A tryptophan near the N-terminus of Brassica profilin, an actin-binding protein, marked the site for this nanobody. It lay in a short helix that formed, with the C-terminal helix, a largely aromatic and hydrophobic surface bordered by charged residues. The structures and effects described here are plausible but untested predictions from a structural model.

Target sequence: MSWQSYVDDHLMCDVEGNHLTAAAILGQDGSVWAQSAAFPQLKTEEINGITKDFEEPGFLAPTGLFLGGAKYMVIQGEPGAVIRGKKGPGGVTIKKTTQALVIGIYEEPMTGGQCNLVVERLGDYLIESDL

Starting nanobody: QVQLQESGGGLVQAGGSLRLSCAASGITLSDYFVAWYRQTPGKQRERIAIIAFDDTTRYVDSVKGRFTISRDDAKNTMYLQMNSLIPEDTAVYYCNLRFLRRDGVLEFWGRGTQVTVSS

Structure prediction before any mutation:
Amino acid sequence: MSWQSYVDDHLMCDVEGNHLTAAAILGQDGSVWAQSAAFPQLKTEEINGITKDFEEPGFLAPTGLFLGGAKYMVIQGEPGAVIRGKKGPGGVTIKKTTQALVIGIYEEPMTGGQCNLVVERLGDYLIESDL
Amino acid sequence: QVQLQESGGGLVQAGGSLRLSCAASGITLSDYFVAWYRQTPGKQRERIAIIAFDDTTRYVDSVKGRFTISRDDAKNTMYLQMNSLIPEDTAVYYCNLRFLRRDGVLEFWGRGTQVTVSS
């Protein structure tokens, strides 16, 4: 078993006929535990913004959420637990766990709800395992 | 059918050591997150140590530095090395495995092994 199999089997899996565009599991320091082929390389300042927003909810709202230079409008998340972003016909869900960040990026026809489902399901499983 | 069987419990004097084993059948431990729990009378069962497939380990503060979780993939067995035991470590110790499925989480437990630490 590997972290890559969690990305492939539990993030990039079929959700009602749809799939995430890209997904990753990162350490909270930005280290890549595993990622899909299309997942963007994140900049240090982008990771720092994400972790800061988890510590101080609302930090990213005035400036936006950036992933690989792409800007997402921050939408209703769960303070300290989930950051959600929207960009045109797509978006992103970032779930914080005890040790990691679980990230899913989607575009139409996948919905934000389907993205939330798959990302948060894996994230909750990791939290329940103290990871 | 998945079965988890703990062994190695018993009576030990304070300051002593024990090594608990959890042998698995019907499932490959190295594919999952595997944990030790313990339960003292009148309290809820608590997770005290966990080991992931990548050998990442986590411990609760009360056992950190004294207990070590490990596994032997060739024997499909998980271990808990318990050092510097104190009477407060007296409990039934359980091994636990959690399996993520698309429709939820499946959980397996052993029957437990008693550890008693005398003063």

Residues are numbered sequentially along each chain, without an antibody numbering scheme. At the start, binder Phe33 in CDR1 lay against target Trp3, Tyr6, Tyr125, Leu126, Ser129 and Leu131. CDR2 reached both ends of the target chain, while CDR3 ran past target His10, Arg121, Tyr125 and Glu128. Every substitution was made in the binder and compared with the parent sequence, meaning the best design up to that point.

## Design 1: position 53

The p.Phe53Leu variant showed a loss of predicted affinity. In the parent sequence, this CDR2 phenylalanine covered target Met1, Ser2, Trp3 and Tyr6. With leucine, the complex could not be modelled reliably, so the value of a flat ring beside these aromatics could only be inferred. Phenylalanine was kept.

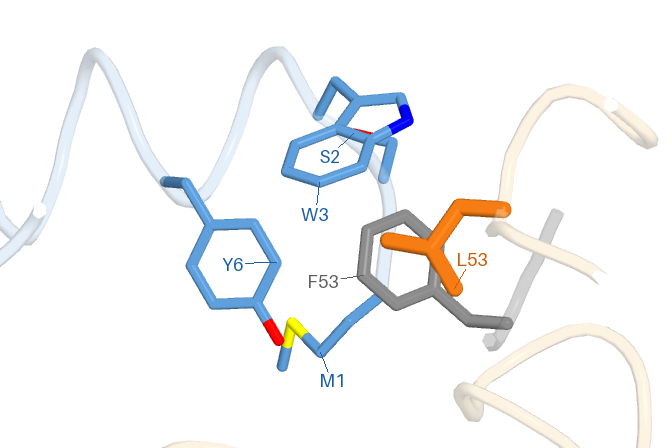
Binder p.Phe53Leu beside target Met1, Ser2, Trp3 and Tyr6, with the old side chain gray, the new one orange and target residues blue. In every panel, a dashed line is a polar contact in that particular model; the text goes by what most predictions agree on, which may be fewer bonds.

## Design 2: position 102

The p.Arg102Gly variant and the parent sequence were predicted to bind about equally. This CDR3 arginine had hydrogen-bonded to the backbone of target Asp14 and, through its own backbone, to target Arg121. Glycine only grazed Arg121, though binder Asp103 moved against it. The arginine seemed dispensable, but with no gain it stayed.

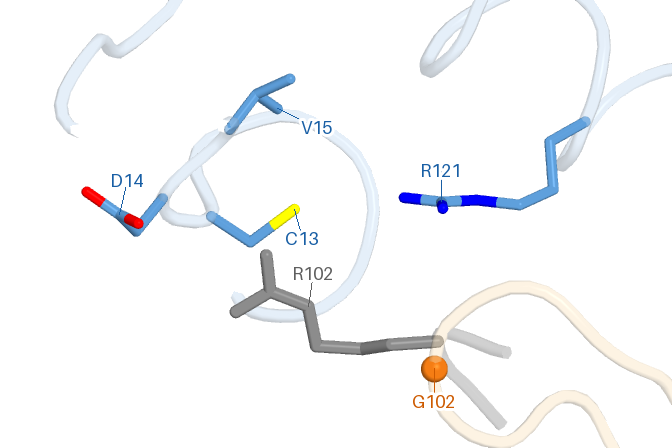
Binder p.Arg102Gly with target Cys13, Asp14, Val15 and Arg121.

## Design 3: position 99

The sequence containing p.Phe99Asn was predicted to bind far more tightly. The CDR3 phenylalanine had scarcely reached target Tyr125, whereas asparagine contacted target Met1 and hydrogen-bonded to target Tyr6. The backbone of binder Leu100 also gained a bond to Tyr6, although binder Arg58 lost its salt bridge with target Asp130. Removing a bulky, underused ring may have let the loop settle. This design became the parent sequence.

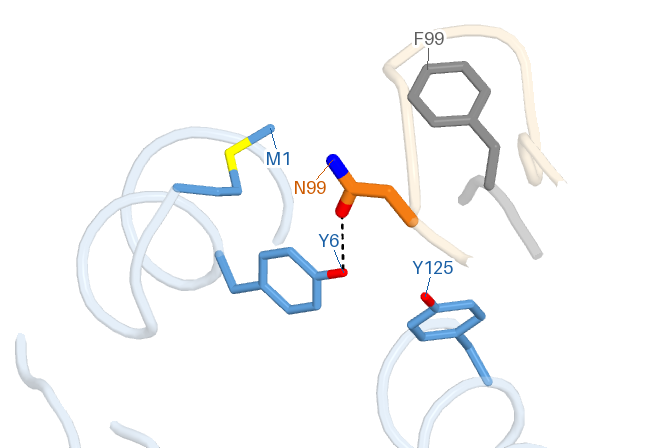
Binder p.Phe99Asn with target Met1, Tyr6 and Tyr125.

## Design 4: position 100

Modelled binding after p.Leu100Gln was greatly reduced. The CDR3 leucine had rested against target His10 and Tyr125, with its backbone bonded to both and to target Tyr6. The glutamine variant gave no dependable binding arrangement, possibly because a polar amide suited this aromatic surface poorly. Leucine was retained.

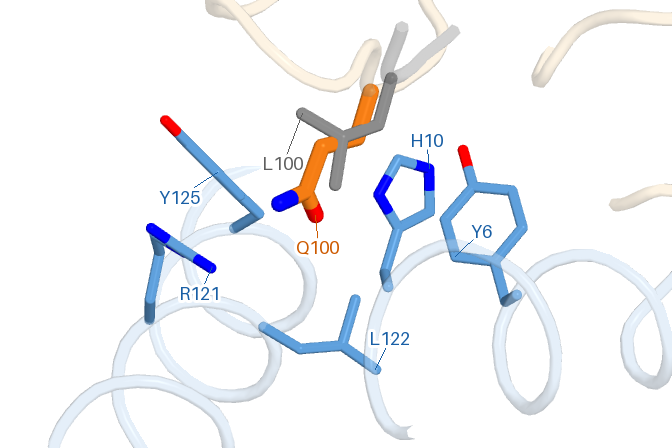
Binder p.Leu100Gln with target Tyr6, His10, Arg121, Leu122 and Tyr125.

## Design 5: position 53

Made on the parent sequence carrying Asn99, p.Phe53Leu appeared to compromise predicted binding severely. Phenylalanine had still covered target Met1, Ser2, Trp3 and Tyr6, and the leucine variant again could not be placed with confidence. The change in CDR3 had apparently not eased the need for this ring, which stayed.

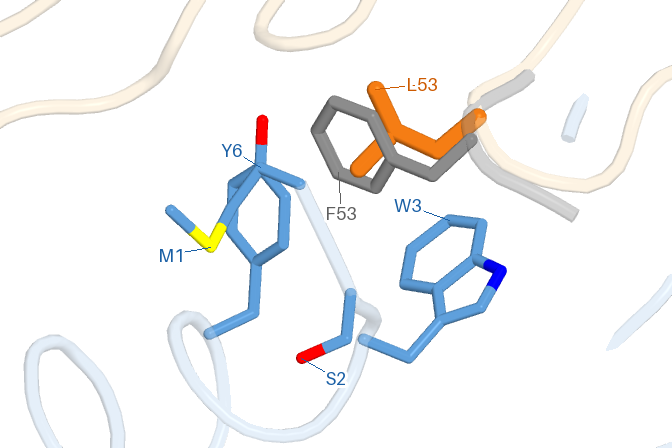
Binder p.Phe53Leu with target Met1, Ser2, Trp3 and Tyr6.

## Design 6: position 53

With p.Phe53Pro, the nanobody was expected to be a much poorer binder. Proline still touched target Ser2, Trp3 and Tyr6 but missed Met1. The bond to the Met1 backbone passed from binder Asp31 to binder Ser30, and binder Leu100 lost its bond to Tyr6. Proline's small ring probably offered too little surface, and it was rejected.

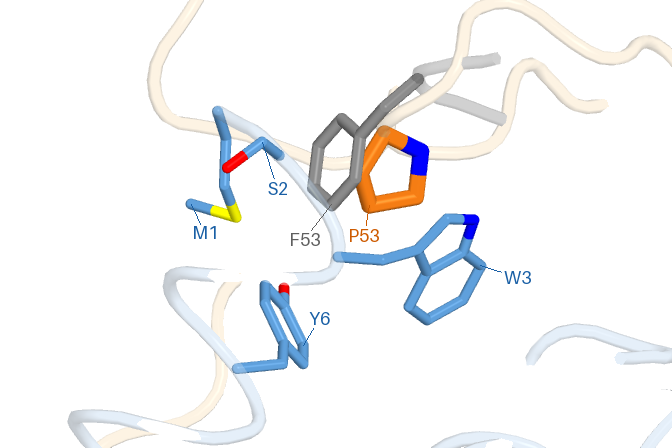
Binder p.Phe53Pro with target Met1, Ser2, Trp3 and Tyr6.

## Design 7: position 100

The p.Leu100Phe variant showed a gain in predicted affinity. Leucine's side chain had met target His10 and Tyr125, and phenylalanine extended this to Tyr6, Arg121 and Leu122. Its backbone kept the bond to Tyr6 but lost those to His10 and Tyr125, while the backbone of binder Asn99 gained one to Tyr125. The larger ring probably filled the space between the target's helices better. This became the parent sequence.

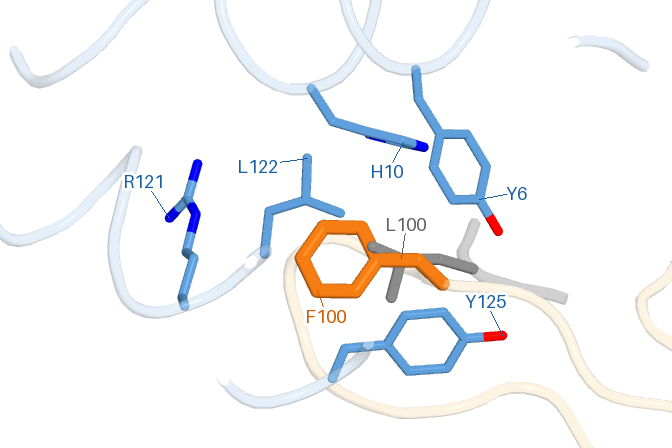
Binder p.Leu100Phe with target Tyr6, His10, Arg121, Leu122 and Tyr125.

## Design 8: position 105

Against the parent sequence, the p.Val105Phe variant was predicted to bind more weakly. Both valine and phenylalanine at this CDR3 position leaned on target Tyr125, so the added bulk found no new partner. The contacts did not explain the loss, and valine remained.

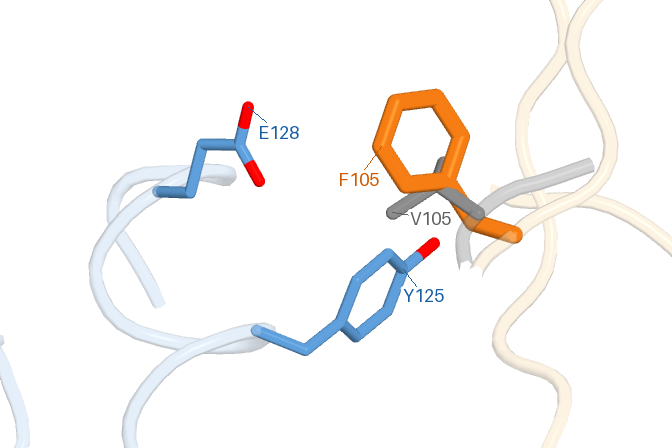
Binder p.Val105Phe with target Tyr125 and Glu128.

## Design 9: position 50

The sequence containing p.Ile50Val bound far more loosely in the model. The CDR2 isoleucine had sat against target Ser129, while valine, shorter by a carbon, only brushed Ser129 and Asp130. New bonds from binder Arg98 to target Glu128 and from binder Phe100 to target Tyr125 did not compensate. Close packing here seemed important, and isoleucine was kept.

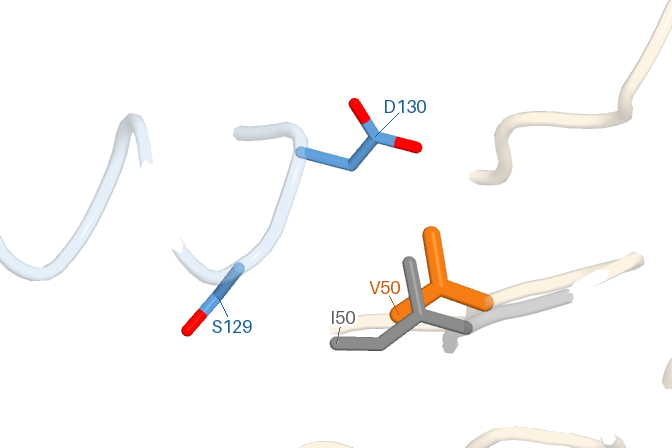
Binder p.Ile50Val with target Ser129 and Asp130.

## Design 10: position 53

Predicted binding after p.Phe53Tyr fell sharply. Tyrosine met the same target residues as phenylalanine: Met1, Ser2, Trp3 and Tyr6. Binder Asp31 lost its packing against Met1, and the backbone of binder Phe100 gained a bond to target His10. The hydroxyl may have been awkward to accommodate, but these small shifts did not account for so large a loss. The parent sequence stood.

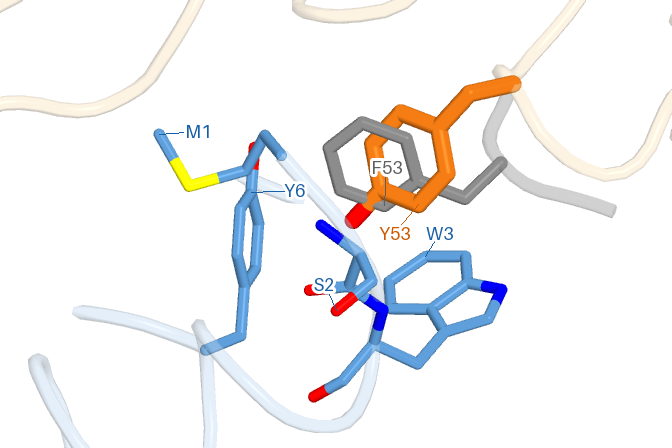
Binder p.Phe53Tyr with target Met1, Ser2, Trp3 and Tyr6.

## Design 11: position 58

In the model, p.Arg58Asn appeared to strengthen binding. The CDR2 arginine had lain against target Gln99 and Asp130, by then without its original salt bridge. Asparagine kept contact with Asp130 and hydrogen-bonded to its backbone, while the backbone of binder Thr57 gained a bond to Gln99. A short amide may have let CDR2 fit these target loops more neatly. This design became the parent sequence.

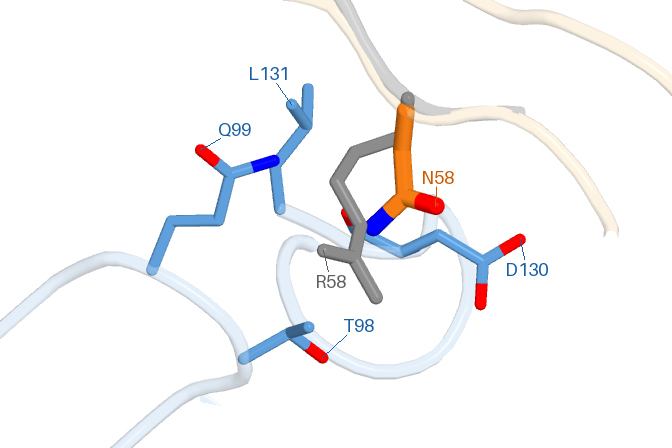
Binder p.Arg58Asn with target Thr98, Gln99, Asp130 and Leu131.

## Design 12: position 52

With p.Ala52Glu, the nanobody was expected to bind far worse than the parent sequence. The CDR2 alanine had nestled against target Trp3 and Leu131, and no trustworthy complex emerged with glutamate. A longer, charged side chain would probably be both crowded and shielded from water in this hydrophobic spot. Alanine stayed.

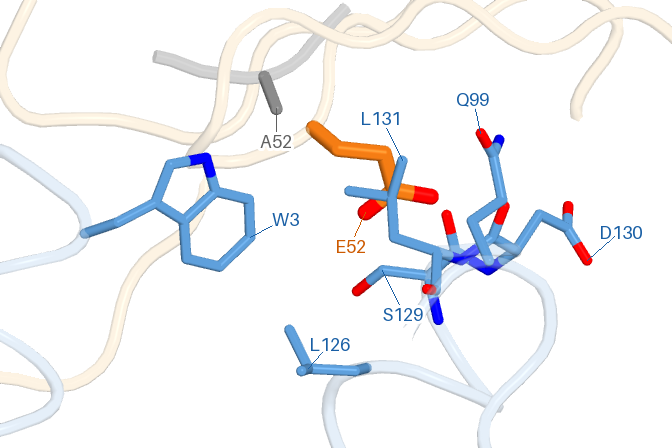
Binder p.Ala52Glu, laid onto the earlier design's pose, with target Trp3, Gln99, Leu126, Ser129, Asp130 and Leu131.

## Design 13: position 100

The p.Phe100Glu variant showed a large loss of predicted affinity. Glutamate kept contact with target Tyr6, His10 and Tyr125 and bonded to each through its backbone, but lost phenylalanine's reach to Arg121 and Leu122. It formed no salt bridge with Arg121, and binder Asn99 lost its bond to Tyr125. As with glutamine, a polar group seemed a poor exchange for hydrophobic surface, and it was discarded.

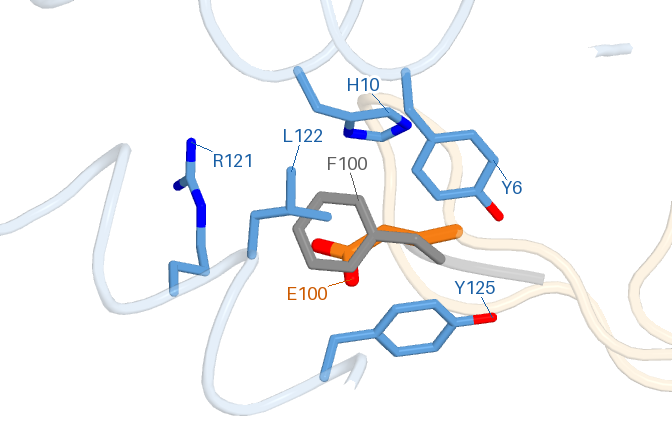
Binder p.Phe100Glu with target Tyr6, His10, Arg121, Leu122 and Tyr125.

## Design 14: position 100

The p.Phe100Trp variant roughly matched the parent sequence in predicted binding. Tryptophan preserved contact with target His10, Arg121, Leu122 and Tyr125, trading packing against Tyr6 for a backbone bond to His10. Binder Arg102 gained a salt bridge with target Asp9, while binder Asn99 lost its bond to Tyr125. Either large aromatic seemed to serve, and phenylalanine was retained.

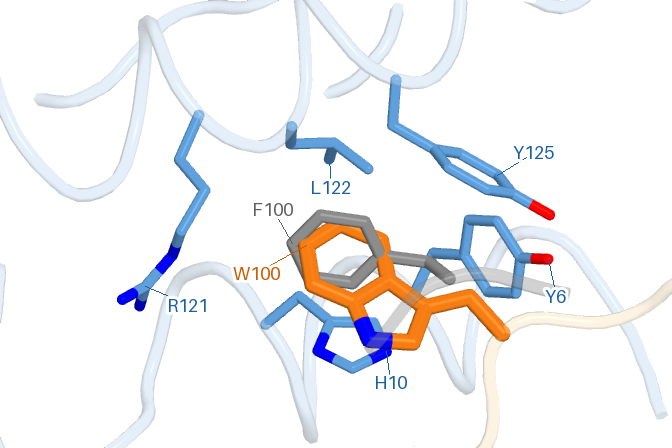
Binder p.Phe100Trp with target Tyr6, His10, Arg121, Leu122 and Tyr125.

## Design 15: position 99

The sequence containing p.Asn99Gly was predicted to bind about as tightly as before. Glycine gave up asparagine's bonds to target Tyr6 and Tyr125, though the backbone of binder Arg98 took over the latter. Bonds from binder Asp54 to target Trp3 and from binder Phe100 to Tyr6 also vanished. This tolerance suggested that the gain in design 3 owed more to removing phenylalanine than to adding an amide. Asparagine stayed.

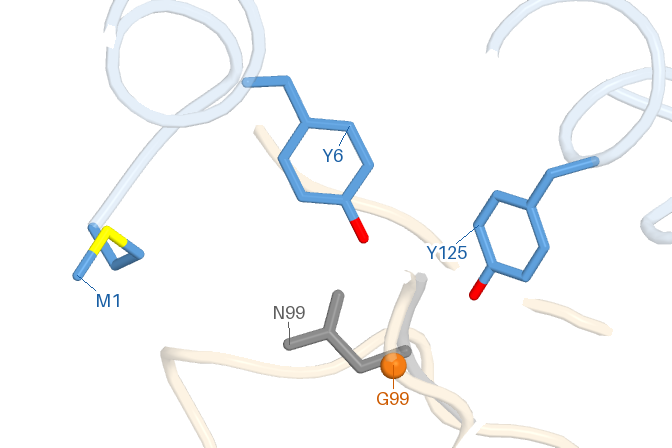
Binder p.Asn99Gly with target Met1, Tyr6 and Tyr125.

## Design 16: position 53

Modelled binding after p.Phe53Ile was reduced. Like phenylalanine, isoleucine touched target Met1, Ser2, Trp3 and Tyr6. In CDR3, however, Phe100 lost its hold on target Tyr6 and Asn99 its bond to target Tyr125. A branched side chain may have seated the nanobody less well than the flat ring, and it was not adopted.

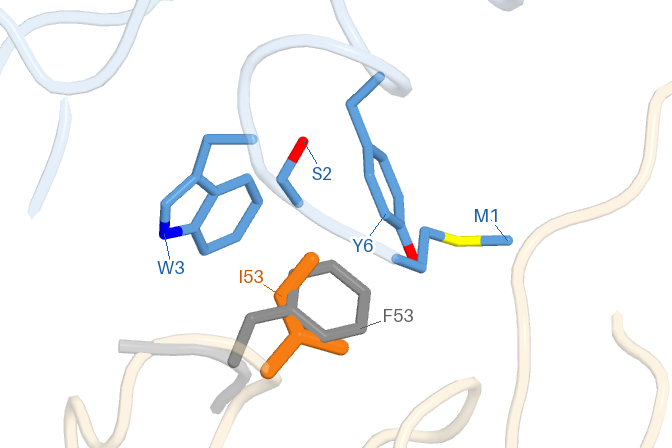
Binder p.Phe53Ile with target Met1, Ser2, Trp3 and Tyr6.

## Design 17: position 102

In the model, p.Arg102Tyr appeared to be neutral. The arginine now sat near the like-charged target Arg121, and tyrosine replaced that pairing with a packing contact. Binder Ser30 also gained a backbone bond to target Met1. Together with the glycine result, this suggested a permissive position, and the parent sequence was unchanged.

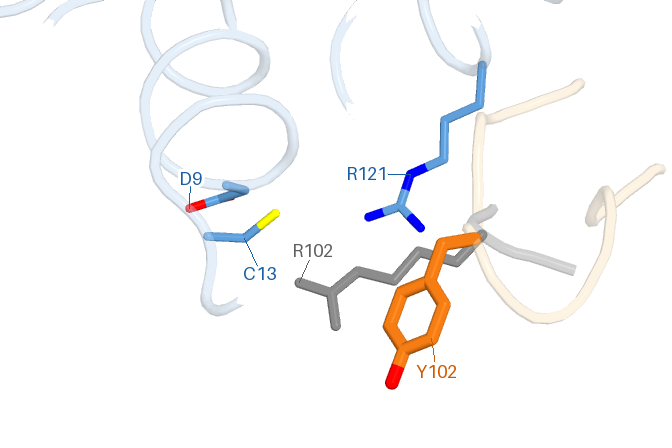
Binder p.Arg102Tyr with target Asp9, Cys13 and Arg121.

## Design 18: position 50

With p.Ile50Val on the parent sequence carrying Asn58, the nanobody was expected to be a poorer binder. Isoleucine had met target Ser129 and Leu131, but valine reached only Leu131, and binder Thr57 lost its bond to target Gln99. Despite new bonds to target Glu128 and His10, the lost contact with Ser129 again seemed costly. Isoleucine was kept.

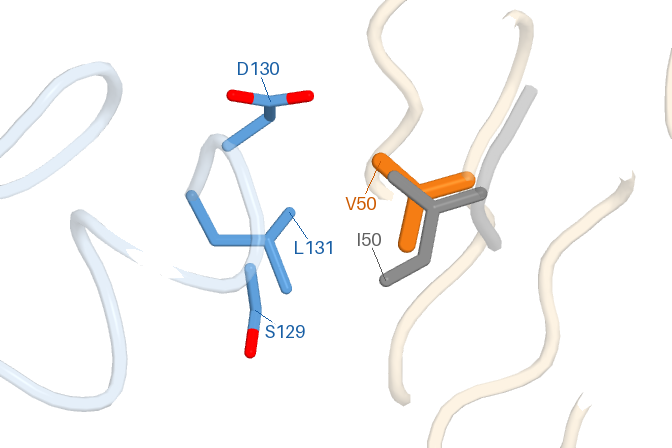
Binder p.Ile50Val with target Ser129, Asp130 and Leu131.

## What the predictions favored

The best sequence was design 11, combining p.Phe99Asn, p.Leu100Phe and p.Arg58Asn. It was predicted to bind far better than the starting nanobody, with a confidently modelled interface.

Final nanobody: QVQLQESGGGLVQAGGSLRLSCAASGITLSDYFVAWYRQTPGKQRERIAIIAFDDTTNYVDSVKGRFTISRDDAKNTMYLQMNSLIPEDTAVYYCNLRNFRRDGVLEFWGRGTQVTVSS

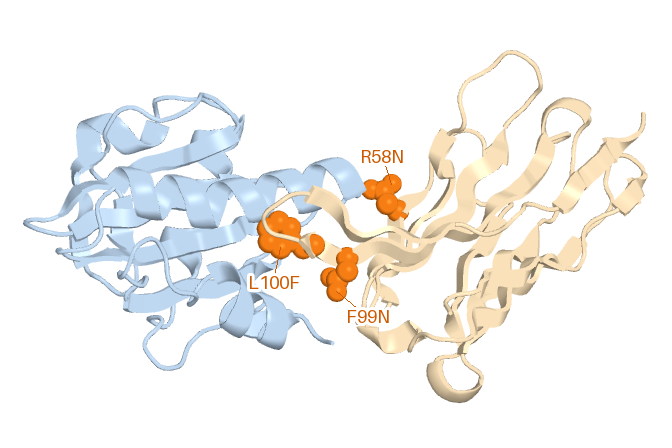
The whole final complex, with the target pale blue, the binder pale orange and side chains that differ from the start as orange spheres.

The predictions favored hydrophobic side chains closely fitted to the target's terminal helices. Binder position 53 needed phenylalanine over target Trp3 and Tyr6, as leucine, isoleucine, proline and even tyrosine fared worse. Position 100 did best with phenylalanine or tryptophan reaching target Arg121, Leu122 and Tyr125. Isoleucine suited position 50 against target Ser129, and alanine suited position 52 against target Trp3 and Leu131. Binder Phe33 was central, and binder Arg47 and Arg98 formed salt bridges with target Asp130 and Glu128, but these positions were never varied.

Around that core, the model favored a small residue at binder position 99 and asparagine at 58, beside target Asp130, while position 102 tolerated very different side chains. The changes it argued against were polar or acidic side chains at 100, glutamate at 52, shortening at 50, phenylalanine at 99 or 105, and every replacement tried for Phe53.